Side-chain swaps in a minibinder against a YCII-related protein

The target was a YCII-related domain-containing protein from Bacteroidota: MFIIALTYKVPVSEADKHLQAHILFIEKYFAEGVFLLSGKKVPRTGGIILAQCDSREKLEILIREDPFFDFGVADFEITEFHATKAGNGLENLLD

The starting design was an 87-residue minibinder: EILLYRANGSREDLATRPDLKRRIERKVLEVFGPEVDIDDVVIRAYEREDGTLFVGAITDDGRQVFLHVDRRLDIRVLATRTYNFNQ

Predicted complex (target, then binder):
Amino acid sequence: MFIIALTYKVPVSEADKHLQAHILFIEKYFAEGVFLLSGKKVPRTGGIILAQCDSREKLEILIREDPFFDFGVADFEITEFHATKAGNGLENLLD
Amino acid sequence: EILLYRANGSREDLATRPDLKRRIERKVLEVFGPEVDIDDVVIRAYEREDGTLFVGAITDDGRQVFLHVDRRLDIRVLATRTYNFNQ
Repeated sequence: MFIIALTYKVPVSEADKHLQAHILFIEKYFAEGVFLLSGKKVPRTGGIILAQCDSREKLEILIREDPFFDFGVADFEITEFHATKAGNGLENLLD
Repeated sequence: EILLYRANGSREDLATRPDLKRRIERKVLEVFGPEVDIDDVVIRAYEREDGTLFVGAITDDGRQVFLHVDRRLDIRVLATRTYNFNQ
């Protein structure tokens, strides 16, 4: 399982020009079951995506479809982890 | 302008495939209604390894449609949604 942390490299007003296409990218991977959760950082310096993918390498390929990657809007940091404990209703995410 | 992300990792503008572009735009307008200016709609296409396309479109007020385009260029609506930009 992976956490993708996005950190804006541009002002929010510049990032927002790409937001509609970014939303379409996000929705695609939610529909495919790859993305499980996403949200804005607090403060709004970027975003977080929780993802389930076969490998880090496949995840690195698919993020190239994100306009935030393609147009240099954000830096992407990928962290892999093993889910060893889950709250009520999330037990299916465990390793 | 409709960008297509191909399965081989390349990207192209669907202006080079005008029949496909027109079919997608017509289906999008069919769902959103004739009052929508297609030039204000953001559309992205994604080629799957089997040669079919997944297409998403979103208006400036957050209405979305998702389409499947088969190899014969027949288009089916998969879903509609509304995104709230203010939340």

The binder laid its strands across a mostly helical site. There the target offered a nonpolar patch, including A21, I23 and L24, along with the polar Q20 and the charged E27, K28, E32, E65 and D70. The binder's tail reached target K40, on a strand.

All structures and outcomes here were computed, and none was measured in an experiment. Each candidate came from a script making swaps in the running best, initially the starting design.

1. With R to N at position 11 and F to K at position 66 introduced, binding was predicted to weaken sharply. Binder R11 had formed a salt bridge with target D70, and binder F66 had rested against target L24 and E27. No reliable pose emerged, so either loss, or both, could have been responsible.

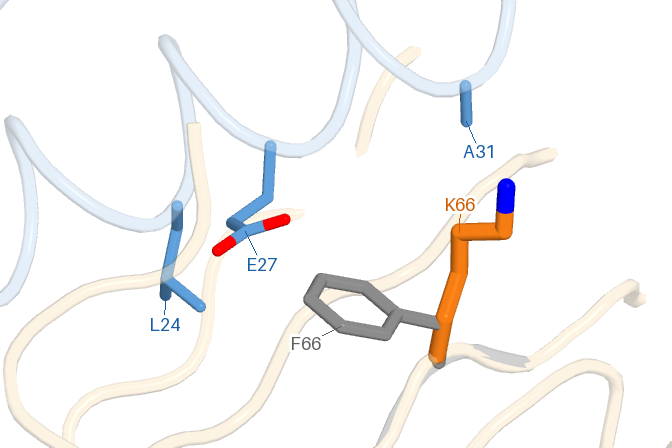
F to K at position 66, overlaid on the earlier pose, with the old side chain gray, the new one orange and target L24, E27 and A31 blue. The close-ups each come from a single predicted structure, whose polar contacts are dashed; the text counts only contacts that most of the models share.

2. Predicted binding after Y to F at position 46 and F to W at position 54 improved. Without its hydroxyl, the ring at 46 kept target K28 and E65 and added L24 and F25. On the next strand, the larger W54 reached target E27 as well as K28. The broader packing plausibly outweighed binder F66 losing target L24, and both swaps were carried forward.

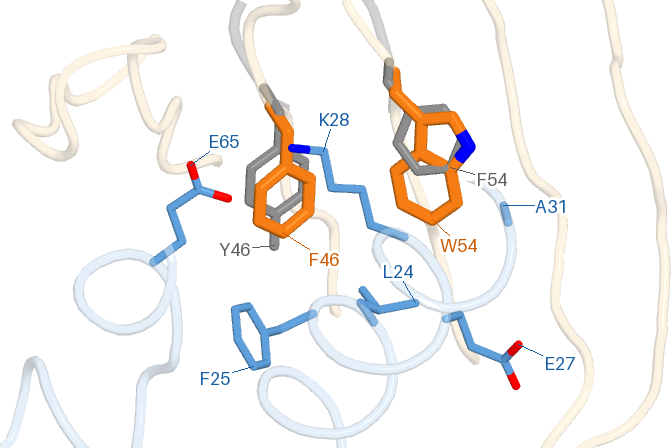
Y to F at position 46 and F to W at position 54, near target L24, F25, E27, K28 and E65.

3. The modelled interface for T to Q at position 59 and R to Y at position 81 was worse than that of the running best. Position 59 kept its backbone hydrogen bond to target Q20. Binder Y81 lay against target E27 but could not reproduce arginine's salt bridge, a possible cause of the decline. Binder F46 also lost target L24.

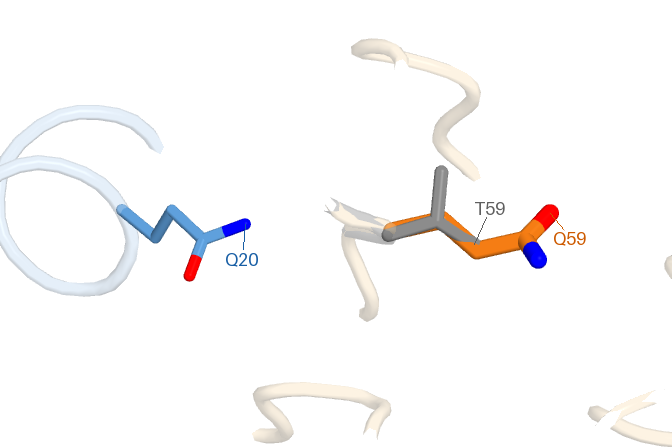
T to Q at position 59, beside target Q20.

4. In the candidate with Y to K at position 5 and V to Y at position 42, predicted binding was far weaker. On the first strand, Y5 had touched target E65 and hydrogen-bonded to D70, whereas lysine only grazed R64 and E65. Binder Y42 added target L24, but binder R44, F46 and T59 lost contacts, perhaps because the bulky ring disturbed the fit.

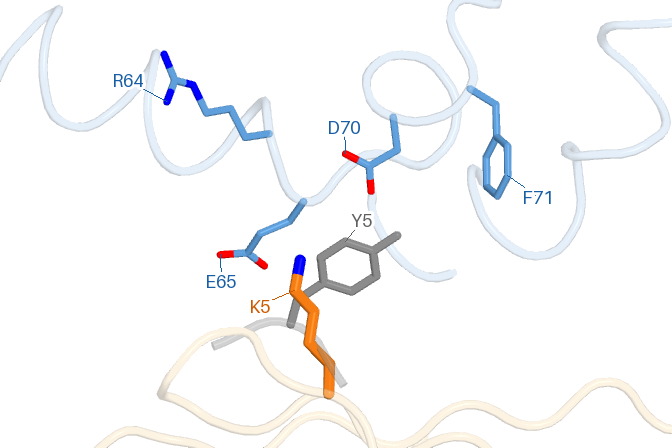
Y to K at position 5, with target R64, E65, D70 and F71.

5. With W to Y at position 54 and G to M at position 56, the binder was predicted to hold much less tightly. Binder M56 met target L24, E27 and K28, while Y54 made no lasting contact. New hydrogen bonds formed to target Q20 and E27, but binder Y5 lost its bond to target D70. A side chain in place of glycine may have changed how the sheet sat.

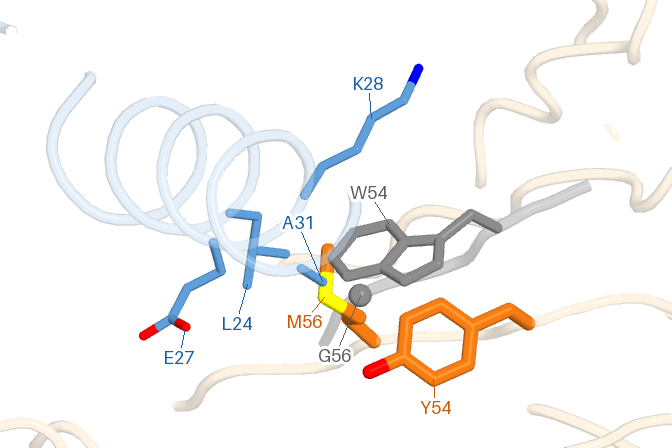
W to Y at position 54 and G to M at position 56, facing target L24, E27 and K28.

6. When F to M at position 46 and N to V at position 86 were introduced, expected binding fell steeply. The F46 ring had sat among target L24, F25, K28 and E65, while binder N86 only brushed target K40. Losing the ring seemed the likelier cause, though the complex was too uncertain to inspect.

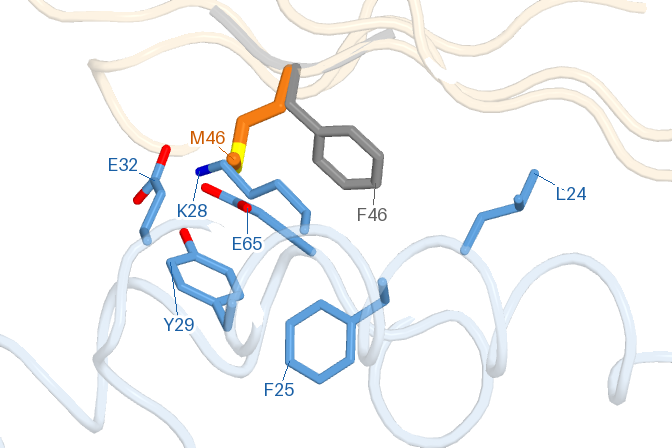
F to M at position 46, overlaid on the earlier pose, among target L24, F25, K28 and E65.

7. Computed binding after N to Y at position 86 and Q to Y at position 87 deteriorated. At the binder's tip, Y87 traded a backbone hydrogen bond to target K40 for others to target Y8 and R44, and pressed against target H22, G39, K40 and G47. Position 86 stayed marginal. These richer contacts did not explain the decline.

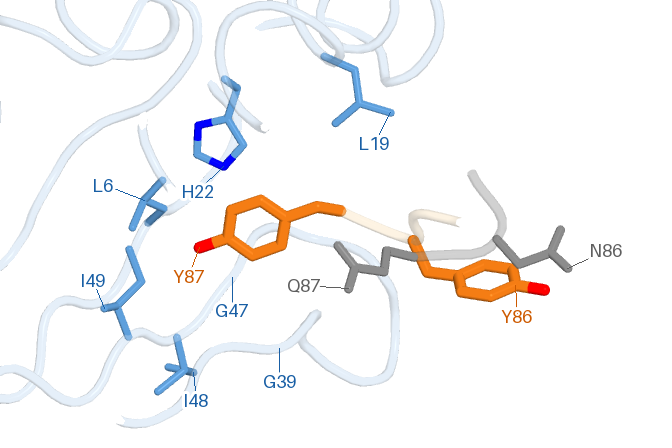
N to Y at position 86 and Q to Y at position 87, with the old binder overlaid on the new pose, near target H22, G39 and G47.

8. The predicted interface for G to M at position 9 and W to N at position 54 was far poorer than the running best's. Binder G9 had skimmed target I61 and R64, and W54 had covered target E27 and K28. Crowding at 9 or lost aromatic surface at 54 could have mattered, but there was no dependable pose to check.

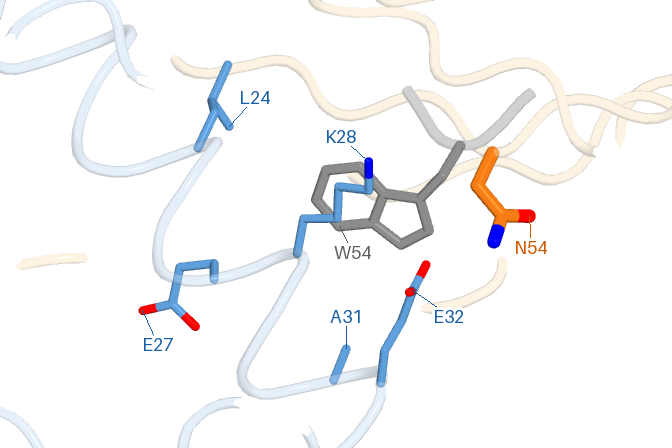
W to N at position 54, near target E27, K28 and E32.

9. In the candidate with F to Y at position 46 and N to F at position 86, modelled binding was weaker. With its hydroxyl restored, the ring at 46 again missed target L24 and F25, suggesting that this nonpolar spot suited phenylalanine better. Binder F86 found no stable partner, and Y5 lost its hydrogen bond to target D70.

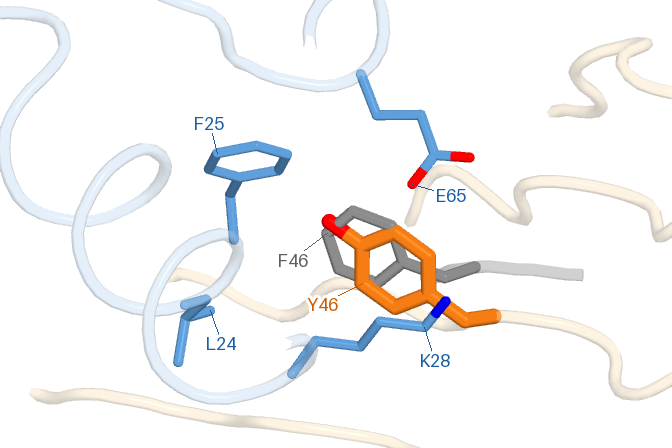
F to Y at position 46, with target L24, F25, K28 and E65.

10. With I to M at position 58 and Q to M at position 64, the binder was predicted to bind more tightly. These positions, on adjacent strands, kept their target partners: Q20, I23 and L24 for 58, and E27 for 64. Binder R81 gained packing against target E27, while F46 lost target L24 and F85 lost target I23. Flexible methionines may have fitted more snugly, though the contacts gave no clear explanation. Both swaps were kept.

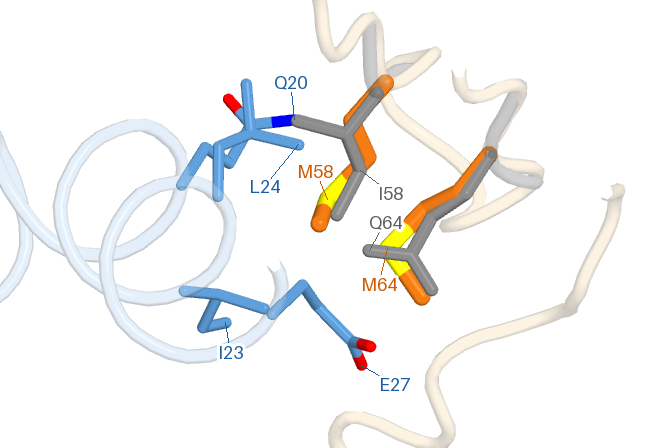
I to M at position 58 and Q to M at position 64, against target Q20, I23, L24 and E27.

11. Once R to P at position 11 and F to D at position 66 were introduced, binding was expected to weaken greatly. Proline gave up the salt bridge to target D70 and is generally a poor fit in strands. Binder D66 lost touch with target E27, possibly because both carry negative charge.

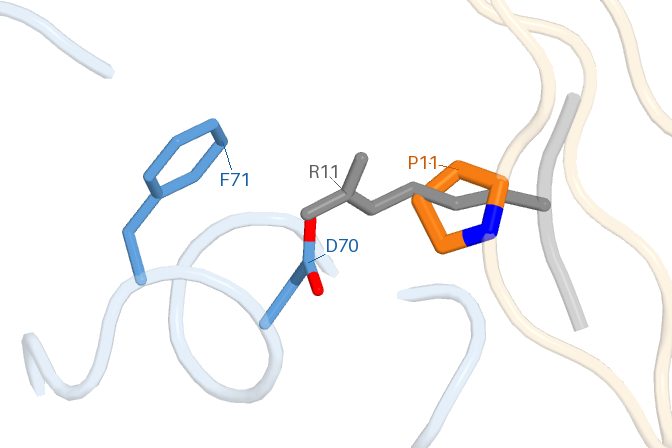
R to P at position 11, near target D70 and F71.

12. Predicted binding after E to S at position 1 and R to V at position 44 improved. Position 1 had no consistent contact in either form. Binder V44 kept target A21 and let go of L24, while binder L3, Y5 and M64 gained target F71, P67 and L24, respectively. A compact, strand-friendly valine may have helped the sheet settle. Both swaps joined the running best.

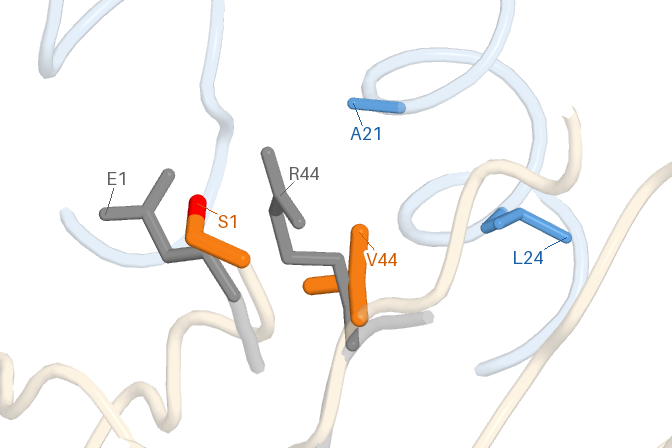
E to S at position 1 and R to V at position 44, with target A21 and L24.

13. The computed interface for G to I at position 56 and M to I at position 58 was far worse than the running best's, and the binder could not be placed reliably. Isoleucine at 58 had been tolerated earlier, which cast suspicion on 56. Glycine there had lain just within reach of target L24, perhaps leaving too little room for a large side chain.

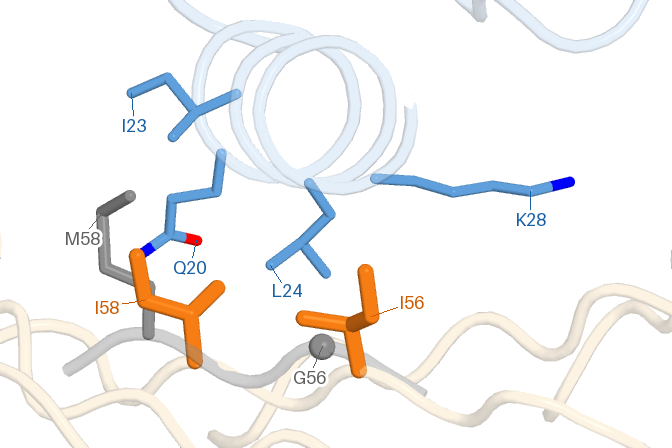
G to I at position 56 and M to I at position 58, near target Q20, I23, L24 and K28.

14. In the candidate with R to G at position 11 and W to E at position 54, expected binding was much weaker. Target D70 lost both its salt bridge to binder R11 and its hydrogen bond to binder Y5. Binder E54 paired with target K28 but also sat near the like-charged E32, which may have offset that attraction.

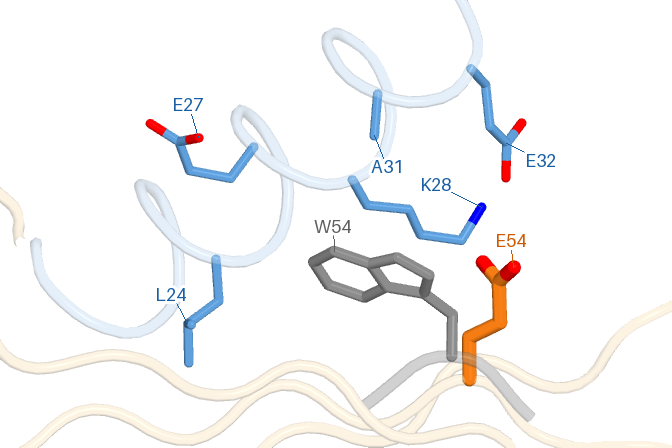
W to E at position 54, beside target E27, K28 and E32.

15. With R to F at position 11 and M to Y at position 58, the binder was modelled as binding far less tightly. Binder F11 leaned on target F71 instead of pairing with D70, and Y58 retained only target L24. The pose shifted, with binder Y5 moving its hydrogen bond from target D70 to H18. The new contacts apparently could not replace the old anchors.

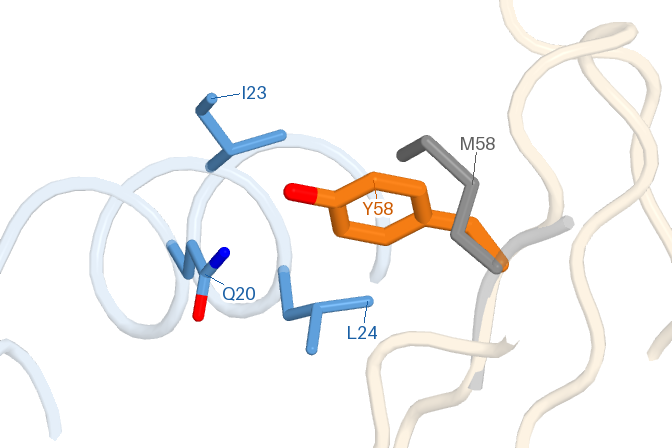
M to Y at position 58, with the old binder overlaid on the new pose, near target Q20, I23 and L24.

16. When Y to S at position 83 and F to D at position 85 were introduced, predicted binding stayed about the same. The rings had touched target I23 and Q20, respectively, and neither replacement held a contact. This packing near the binder's tail therefore seemed dispensable. The running best was unchanged.

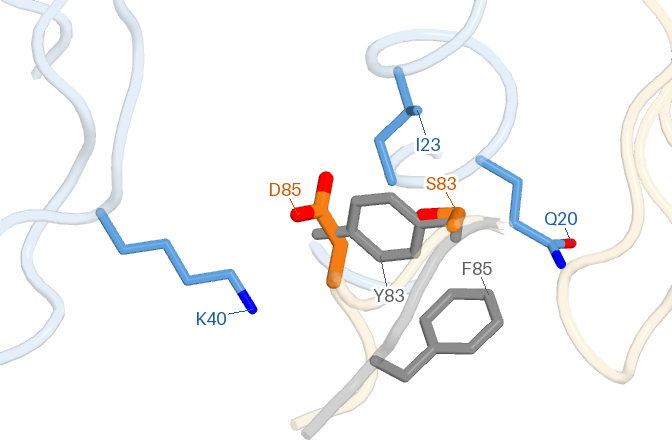
Y to S at position 83 and F to D at position 85, with target Q20, I23 and K40.

17. Computed binding after R to E at position 11 and M to S at position 58 deteriorated severely. Binder E11 put a negative charge beside target D70, presumably turning attraction into repulsion. The small, polar S58 hydrogen-bonded to target Q20 and still touched L24, but no longer reached I23.

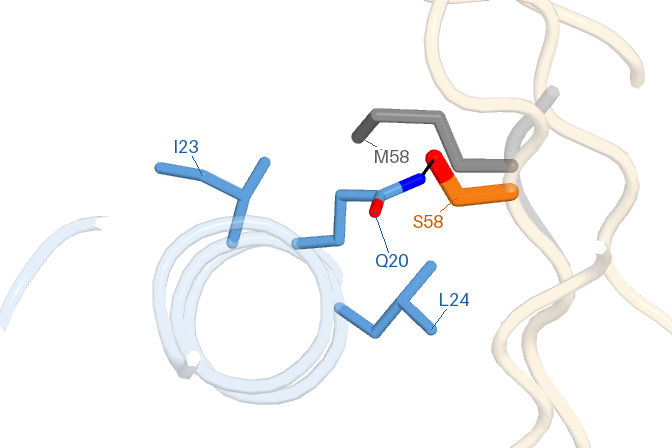
M to S at position 58, facing target Q20, I23 and L24.

18. The modelled interface for A to Y at position 57 and M to I at position 58 was worse than that of the running best. Position 57 hardly met target L24 before or after, and I58 kept methionine's partners. Binder M64 lost target L24 while R11 and F85 gained contacts, so the cause remained unclear.

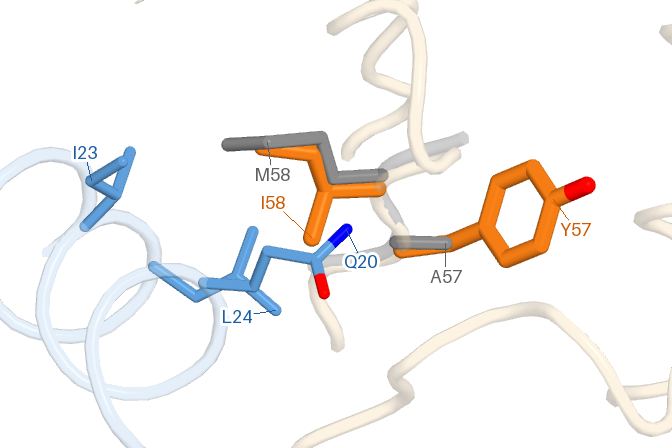
A to Y at position 57 and M to I at position 58, with target Q20, I23 and L24.

19. In the candidate with M to I at position 58 and Q to N at position 87, predicted binding was about as strong as in the running best. Binder I58 held target Q20 and L24 but not I23, and N87 preserved the backbone hydrogen bond to target K40. These conservative swaps seemed tolerated, but neither was carried forward.

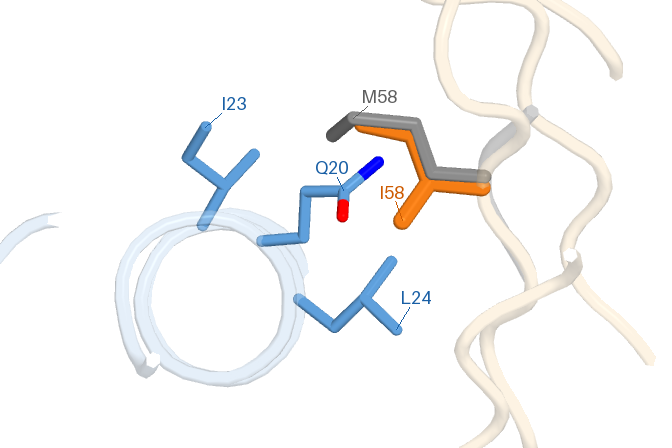
M to I at position 58, beside target Q20, I23 and L24.

The overall best was candidate 12, whose interface was predicted with confidence and ranked far above the start: SILLYRANGSREDLATRPDLKRRIERKVLEVFGPEVDIDDVVIVAFEREDGTLWVGAMTDDGRMVFLHVDRRLDIRVLATRTYNFNQ

It carried three pairs of swaps: Y to F at 46 with F to W at 54, I to M at 58 with Q to M at 64, and E to S at 1 with R to V at 44.

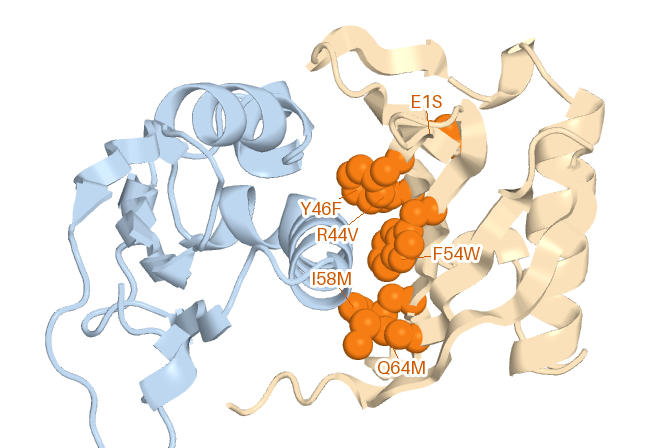
The final complex, with the target pale blue, the binder pale orange and the side chains that differ from the start as orange spheres.

Because swaps came in pairs, the preferences at single positions remained inferences. The predictions favored a binder sheet that laid aromatic and nonpolar side chains along the target's helical stretch from Q20 to K28. That meant phenylalanine at 46, tryptophan at 54, compact valines at 42 and 44, methionine or possibly isoleucine at 58, methionine at 64 and phenylalanine at 66.

Around that core, they favored polar anchors, especially binder R11 and Y5 on target D70. Every candidate that replaced either fared far worse. The best design also kept binder R48 and R81 paired with target E32 and E27, and backbone hydrogen bonds from positions 59 and 87 to target Q20 and K40.

The predictions argued against bulk in place of binder G56, against trading W54 for smaller or polar residues, and against placing acidic side chains near the target's own. Aromatic rings toward the binder's tail offered little: those at 83 and 85 could go, and candidates that added them at 86 or 87 did worse.